Target, an SRPBCC family protein from Dermacoccaceae: MCCKLLGWSVAPSVEHPPSRRASAVNSFSARNVSEETVPYDVDALWEVLTDAKTLQKLTPLVHRITPDGDRWLWEMTSVPVLNQKFKPVFTALMDFDPKKGISYSHDPARSDELVAVDGIYTLTPVDGGTHLSIDIDITARMPFPKIMGPAVRTAMTVVMTQMGNGFARNLDKHLR

Starting minibinder: MVEEMLEKFKKRIKKLIKENSKNISKISRLDIDAMLEILEFFVESGDFTDDNPDALEDQQEFIYNKAAEILKKDQ

Folding the sequences together gives this model.
């Protein structure tokens, strides 16, 4: 499976005739990997990271999180990217490993959604707090040509970074 | 105050572009403009407040360093 995807694909731009550029929809991905030791018990972090209402309150740009068992619907506020407004909506299959980790995977039944989020949080108790490791990958379908990929991915990265920093500040106020 | 910080930062980025590239590529300019667009959005949405200016300053330094990297590669 991975060999077929990695080994011998030709670049898509080589094989297609010229198309109309203004309407092309392409996929763009950005990945955010970070880690930090925070001065909070793993129990306290777990309560925040597993409660949809608390996450909704503490995470910038989240309008609403609607849990249905392990299937969580995330509705974001509108976000500007290169003078376009996007309102991300994605369904994540949540897999909880109590007080050790949380996995997000995009629900394969929702291939109609323009945004897919896959990621993992890892919590490790340490002296004086918890080591939190975060690895999140976002893929978005947007009406931009592939040549604009660097700018689109940069915008995605800046949004992800600012949301994370805002969440961290809100979390500190919440748990202090 | 945060809006004043944003306007000063935009001028700082404009100066950085002028000093480090005679002919910035269209893609590099869009890359830098995209970062400024997102920063302005967070300022306008109220995610940065006057009682914690360090939060905005930290994000500006992240963006400034990223812009410098883009301009260096554009050389």
């Amino acid at each position: 499976m991975c060999c077929k995807l990695l080994g011998w694909s030709v670049a898509p731009s080589v094989e297609h005739p010229p198309s109309r550029r203004a309407s092309a929809v392409n996929s763009f991905s950005a990945r955010n990997v970070s880690e930090e030791t925070v001065p909070y018990d793993v129990d306290a972090l777990w309560e925040v990271l597993t409660d949809a209402k608390t996450l909704q309150k503490l995470t910038p740009l989240v309008h609403r999180i609607t849990p249905d068992g392990d299937r969580w619907l995330w509705e974001m506020t509108s976000v500007p990217v290169l003078n376009q407004k996007f309102k991300p909506v994605f369904t994540a299959l949540m897999d909880f490993d109590p007080k050790k980790g949380i996995s997000y995977s995009h629900d394969p039944a929702r291939s109609d959604e323009l945004v897919a989020v896959d990621g993992i949080y890892t919590l490790t108790p340490v002296d004086g707090g918890t080591h939190l490791s975060i690895d999140i990958d976002i893929t978005a379908r947007m009406p931009f040509p592939k040549i604009m990929g660097p700018a689109v991915r940069t915008a995605m990265t800046v949004v992800m970074t600012q949301m994370g920093n805002g969440f961290a500040r809100n979390l500190d106020k919440h748990l202090r | 105050m945060v809006e004043e910080m944003l306007e000063k930062f935009k001028k700082r980025i404009k100066k950085l572009i002028k000093e480090n590239s005679k002919n910035i590529s269209k893609i590099s300019r869009l890359d830098i403009d995209a970062m400024l667009e997102i920063l302005e959005f967070f300022v306008e949405s109220g995610d940065f407040t006057d009682d914690n200016p360090d939060a905005l300053e930290d994000q500006q330094e992240f963006i400034y360093n990223k812009a410098a990297e883009i301009l260096k590669k554009d050389q």

All structures and outcomes described here are computational predictions, assessed at the binding interface, and none is a measurement.

## Round 1

The variant with F to M at position 42 and F to L at position 62 is predicted to bind about as well as the starting sequence, which remains the parent. In the binder's second helix, M42 keeps target Q162 and trades L61 and V159 for V158. In the third helix, L62 only grazes target T161, against which F62 packs. Both replacements stay hydrophobic, which may explain the tolerance.

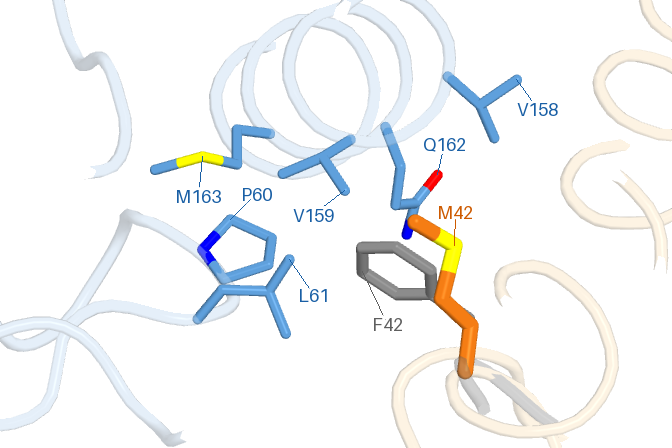
F to M at position 42 near target L61, V158, V159 and Q162, with the old side chain gray, the new one orange and target residues blue. Dashes in these pictures mark polar contacts in a single prediction; only those that persist from model to model count as bonds in the text.

## Round 2

The binder is changed by E to Q at position 37 and Q to R at position 59, and the predicted result is severely impaired binding. In the parent sequence, E37 (second helix) packs against target P80 and hydrogen-bonds to the L82 and N83 backbone, while Q59 (third helix) meets target Q162. The variant has no reliable placement, and the two effects cannot be separated.

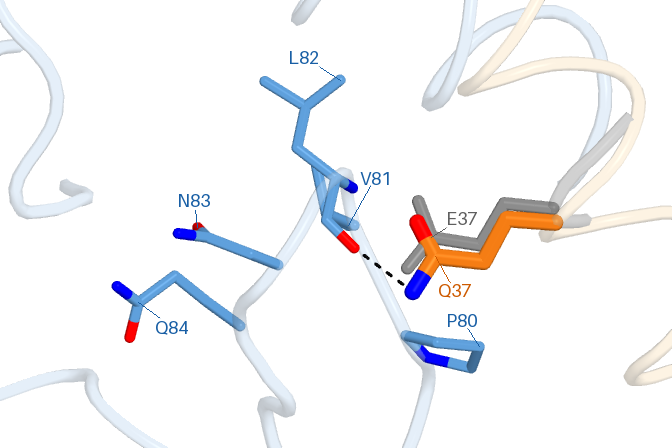
E to Q at position 37, beside target P80, L82 and N83.

## Round 3

In our computational screen, F to I at position 41 leaves binding about unchanged and is not retained. This second-helix residue keeps target P80 but loses L61. The binder shifts, gaining contact with target L82 and N83 while losing I147 and the hydrogen bond to T154, changes that may offset one another.

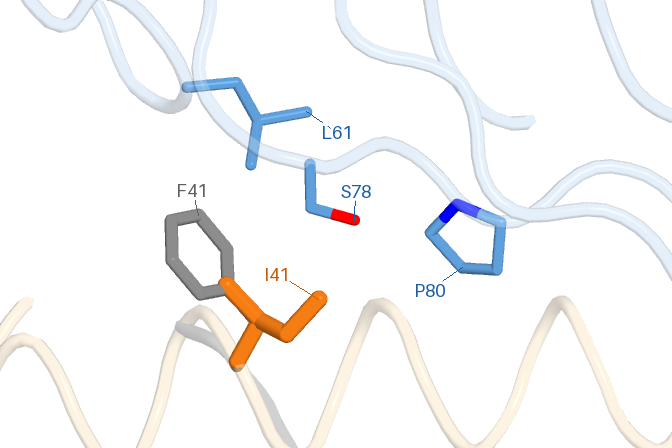
F to I at position 41 near target L61 and P80, with the old binder laid onto the new pose.

## Round 4

Carrying Q to K at position 59, the binder is predicted to bind far worse than the parent sequence. Q59 rests against target Q162, whereas the variant cannot be docked with confidence. A positive charge may be unwelcome near target R169, which would also fit round 2.

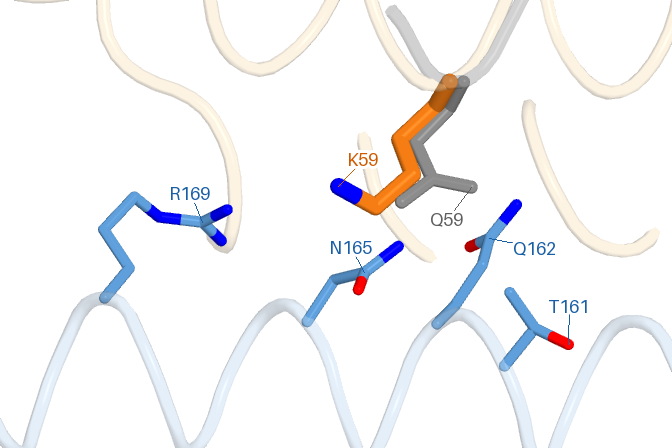
Q to K at position 59, with target T161, Q162, N165 and R169.

## Round 5

Following F to N at position 42, the modelled complex is much less stable. N42 retains target Q162 but loses L61 and V159. A short polar amide is probably a poor cover for these nonpolar side chains.

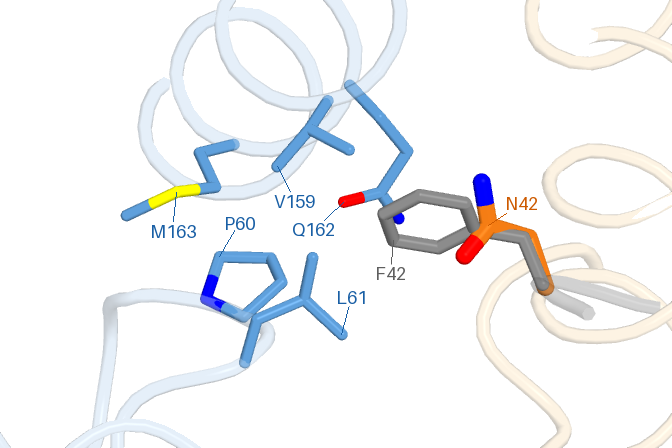
F to N at position 42, near target L61, V159 and Q162.

## Round 6

Our model estimates that E to W at position 37 diminishes binding. W37 only brushes target L82, giving up the packing on P80 and the hydrogen bonds to L82 and N83. An indole cannot accept hydrogen bonds as a carboxylate does, which plausibly accounts for the loss.

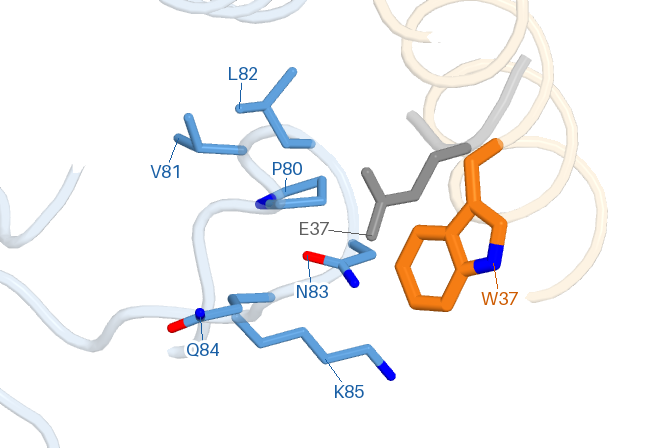
E to W at position 37, alongside target P80, L82 and N83.

## Round 7

The variant with M to Q at position 35 and F to N at position 41 is expected to bind far worse. In the parent's second helix, M35 covers target T154 and V158, and F41 covers target L61 and P80. No dependable pose emerges, perhaps because both hydrophobic contacts become polar at once.

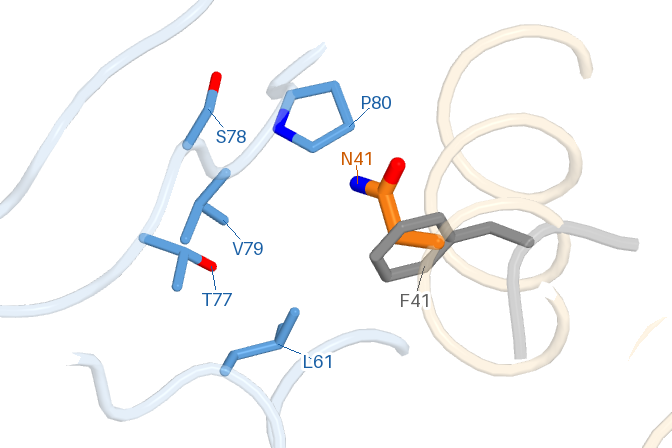
F to N at position 41, with target L61, V79 and P80.

## Round 8

The binder receives M to V at position 35 and F to T at position 42, and a large impairment of binding is predicted. The variant's position on the target is uncertain. These shorter, β-branched residues favor helices less and may fall short of target V158 and L61, respectively.

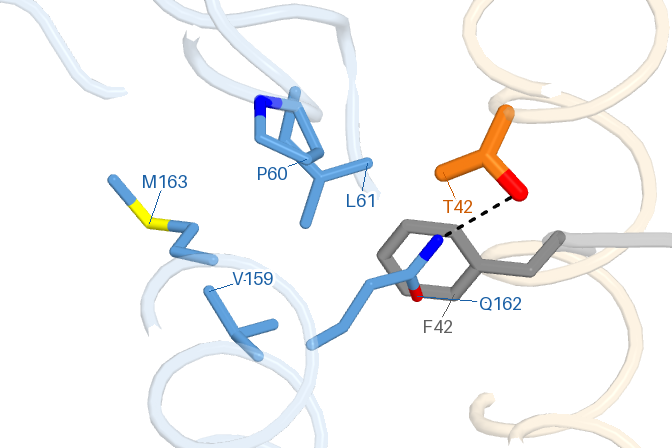
F to T at position 42, near target L61, V159 and Q162.

## Round 9

In our screen, I to P at position 63 is predicted to weaken binding sharply. I63 packs against target V158, but the variant finds no well-defined binding mode. Proline lacks a backbone amide hydrogen and probably distorts the binder's third helix.

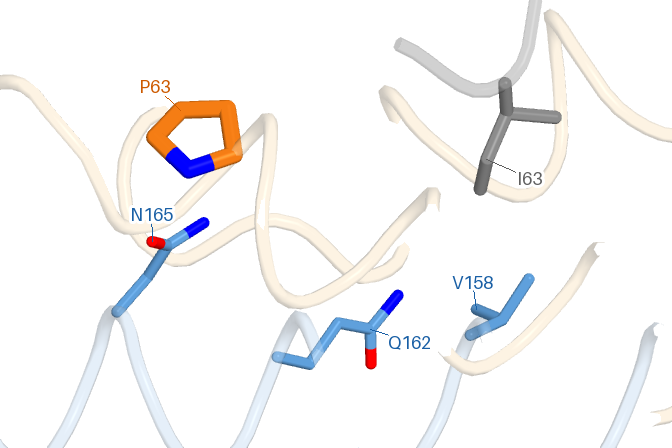
I to P at position 63 near target V158, with the variant laid onto the earlier design's pose.

## Round 10

With F to T at position 41 and F to N at position 42, the binder is expected to bind far worse than the parent sequence. Both rings that cover target L61 become small polar groups, and the pose is unresolved. N42 is already strongly unfavorable alone, so the contribution of T41 is unknown.

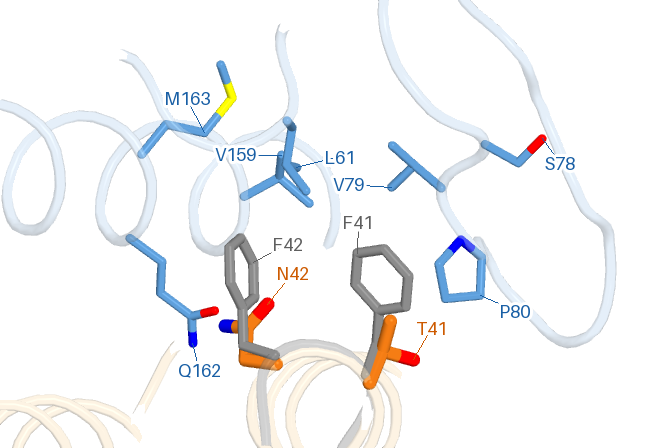
F to T at position 41 and F to N at position 42 near target L61, P80 and Q162, with the variant laid onto the earlier design's pose.

## Round 11

After D to Y at position 31 and F to S at position 42, the predicted complex is far less stable. D31, in the second helix, contacts target A151 and hydrogen-bonds to T154. The variant cannot be placed reliably. Added bulk at position 31, lost hydrophobic surface at position 42, or both could be responsible.

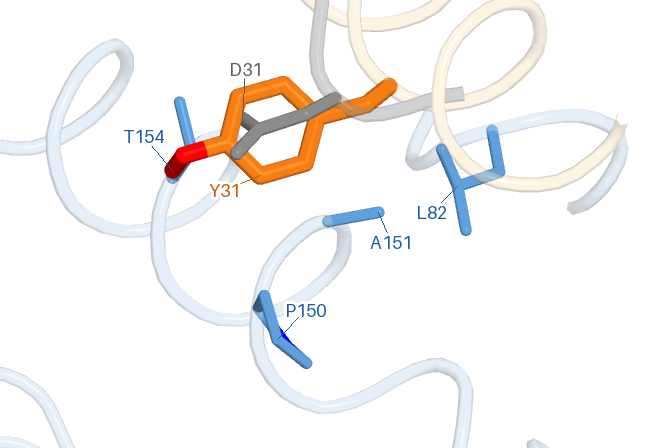
D to Y at position 31, beside target P150, A151 and T154.

## Round 12

Our model estimates that D to N at position 47 boosts binding, and this variant becomes the parent sequence. D47, in a binder loop, lies only marginally against target P60 and R169, whereas N47 hydrogen-bonds to R169 through its own backbone. Because the side chain does not make this bond, removing the charge may help indirectly by adjusting the loop.

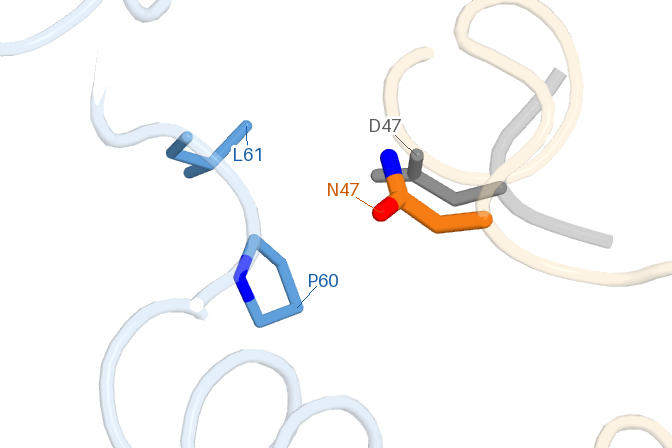
D to N at position 47, near target P60 and L61.

## Round 13

The variant with D to E at position 54 is predicted to bind about as well as the parent sequence and is not kept. Neither acidic residue touches the target consistently from this third-helix site. Binder F48 loses target Q162, with little apparent cost.

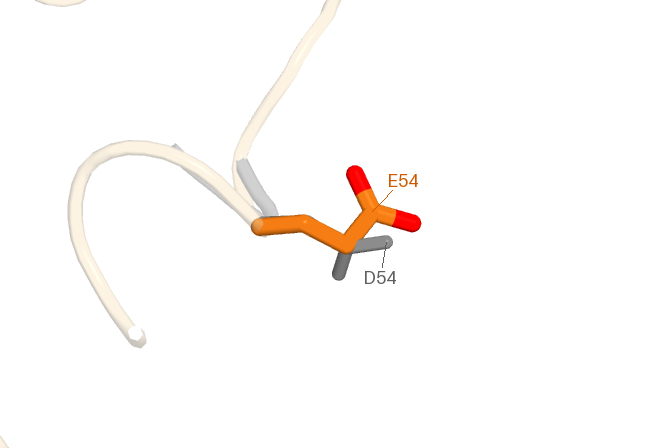
D to E at position 54, with no target residue close enough to be drawn.

## Round 14

The binder is changed by E to M at position 37 and F to Y at position 41, and the computed effect is a severe loss of binding. No trustworthy pose results. Methionine cannot reproduce the hydrogen bonds to target L82 and N83, and tyrosine adds a hydroxyl near nonpolar L61 and P80. Either could contribute.

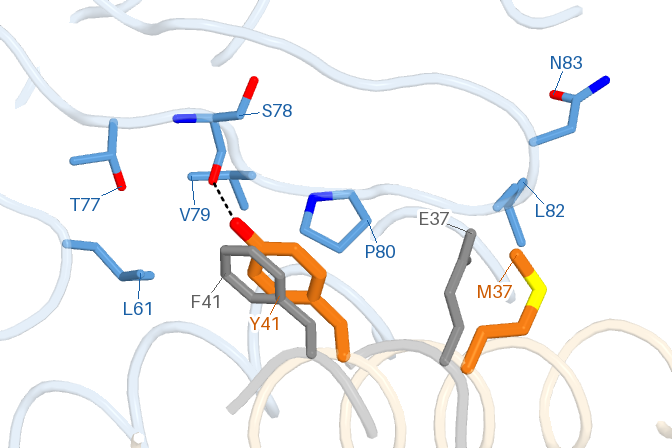
E to M at position 37 and F to Y at position 41, with target L61, P80, L82 and N83.

## Round 15

In our computational screen, D to F at position 31 greatly weakens binding, and the variant's placement is uncertain. Phenylalanine cannot make the hydrogen bond to target T154. Since round 3 tolerates losing that bond, crowding by the ring near target A151 may matter more.

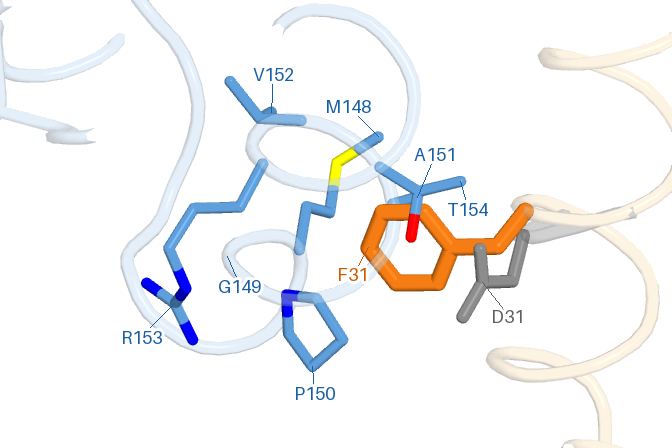
D to F at position 31 near target P150, A151 and T154, with the variant laid onto the earlier design's pose.

## Round 16

Carrying F to L at position 42 and Q to L at position 59, the binder is predicted to bind far better than the parent sequence and succeeds it. L42 preserves the packing on target L61 and Q162, while L59 keeps Q162 and adds T161. Binder L30 gains target L82, M148 and A151, although binder F41 loses L61 and N47 loses its bond to R169. Broader nonpolar packing may explain the gain, but neither replacement is tested alone.

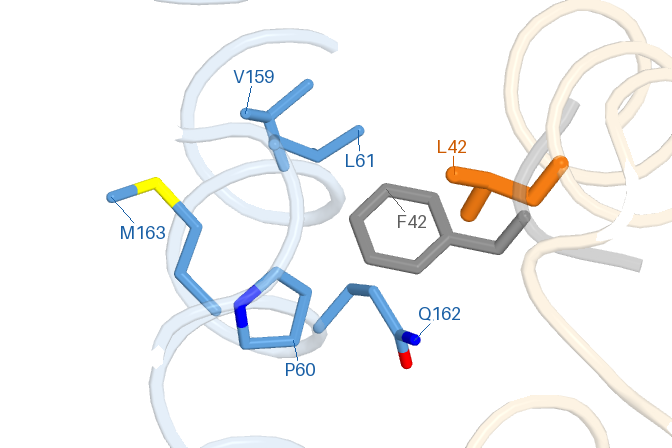
F to L at position 42, near target L61, V159 and Q162.

## Round 17

Following I to M at position 38 and D to T at position 54, the modelled complex is much less stable. In the second helix, M38 keeps target P80, V158 and V159 but exchanges A155 for V79. T54 lacks the backbone hydrogen bond that D54 makes to target R169 in this parent. Binder L30 and L59 also lose contacts, suggesting a disturbed fit that cannot be assigned to one replacement.

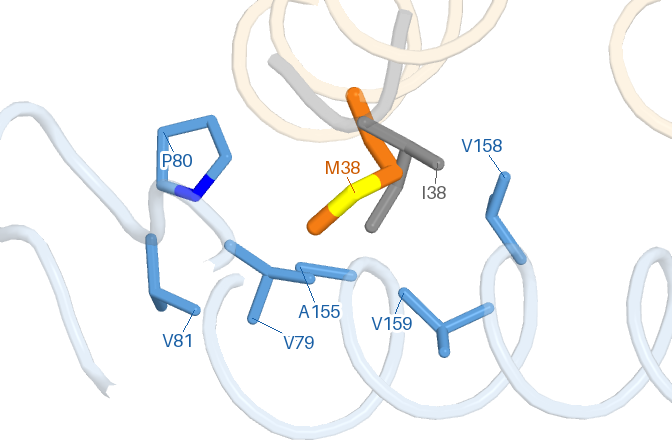
I to M at position 38, among target V79, P80, A155, V158 and V159.

## Final design

The best design, from round 16, carries F to L at position 42, D to N at position 47 and Q to L at position 59. It has a confidently modelled interface and is predicted to bind far better than the starting sequence.

Final sequence: MVEEMLEKFKKRIKKLIKENSKNISKISRLDIDAMLEILEFLVESGNFTDDNPDALEDLQEFIYNKAAEILKKDQ

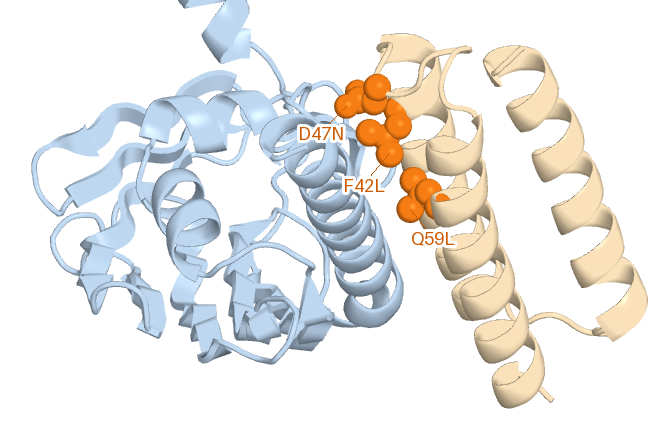
The final complex, with the target pale blue, the binder pale orange and side chains that differ from the start as orange spheres.

The predictions favor hydrophobic coverage of the target helix around V158 by binder M35, I38, L59, F62 and I63. Binder L30, F41 and L42 extend this coverage to target L82, P80 and L61, respectively. Positions 41 and 42 appear to need nonpolar side chains, though not necessarily aromatic ones.

Polar contacts complete the modelled interface: binder E37 bonds to the target's L82 and N83 backbone, D31 bonds to target T154, and D58 forms a salt bridge with target R169. Neutral N is preferred to D at loop position 47. The predictions disfavor aromatic bulk at positions 31 and 37, small polar residues at 42, positive charge at 59 and proline at 63.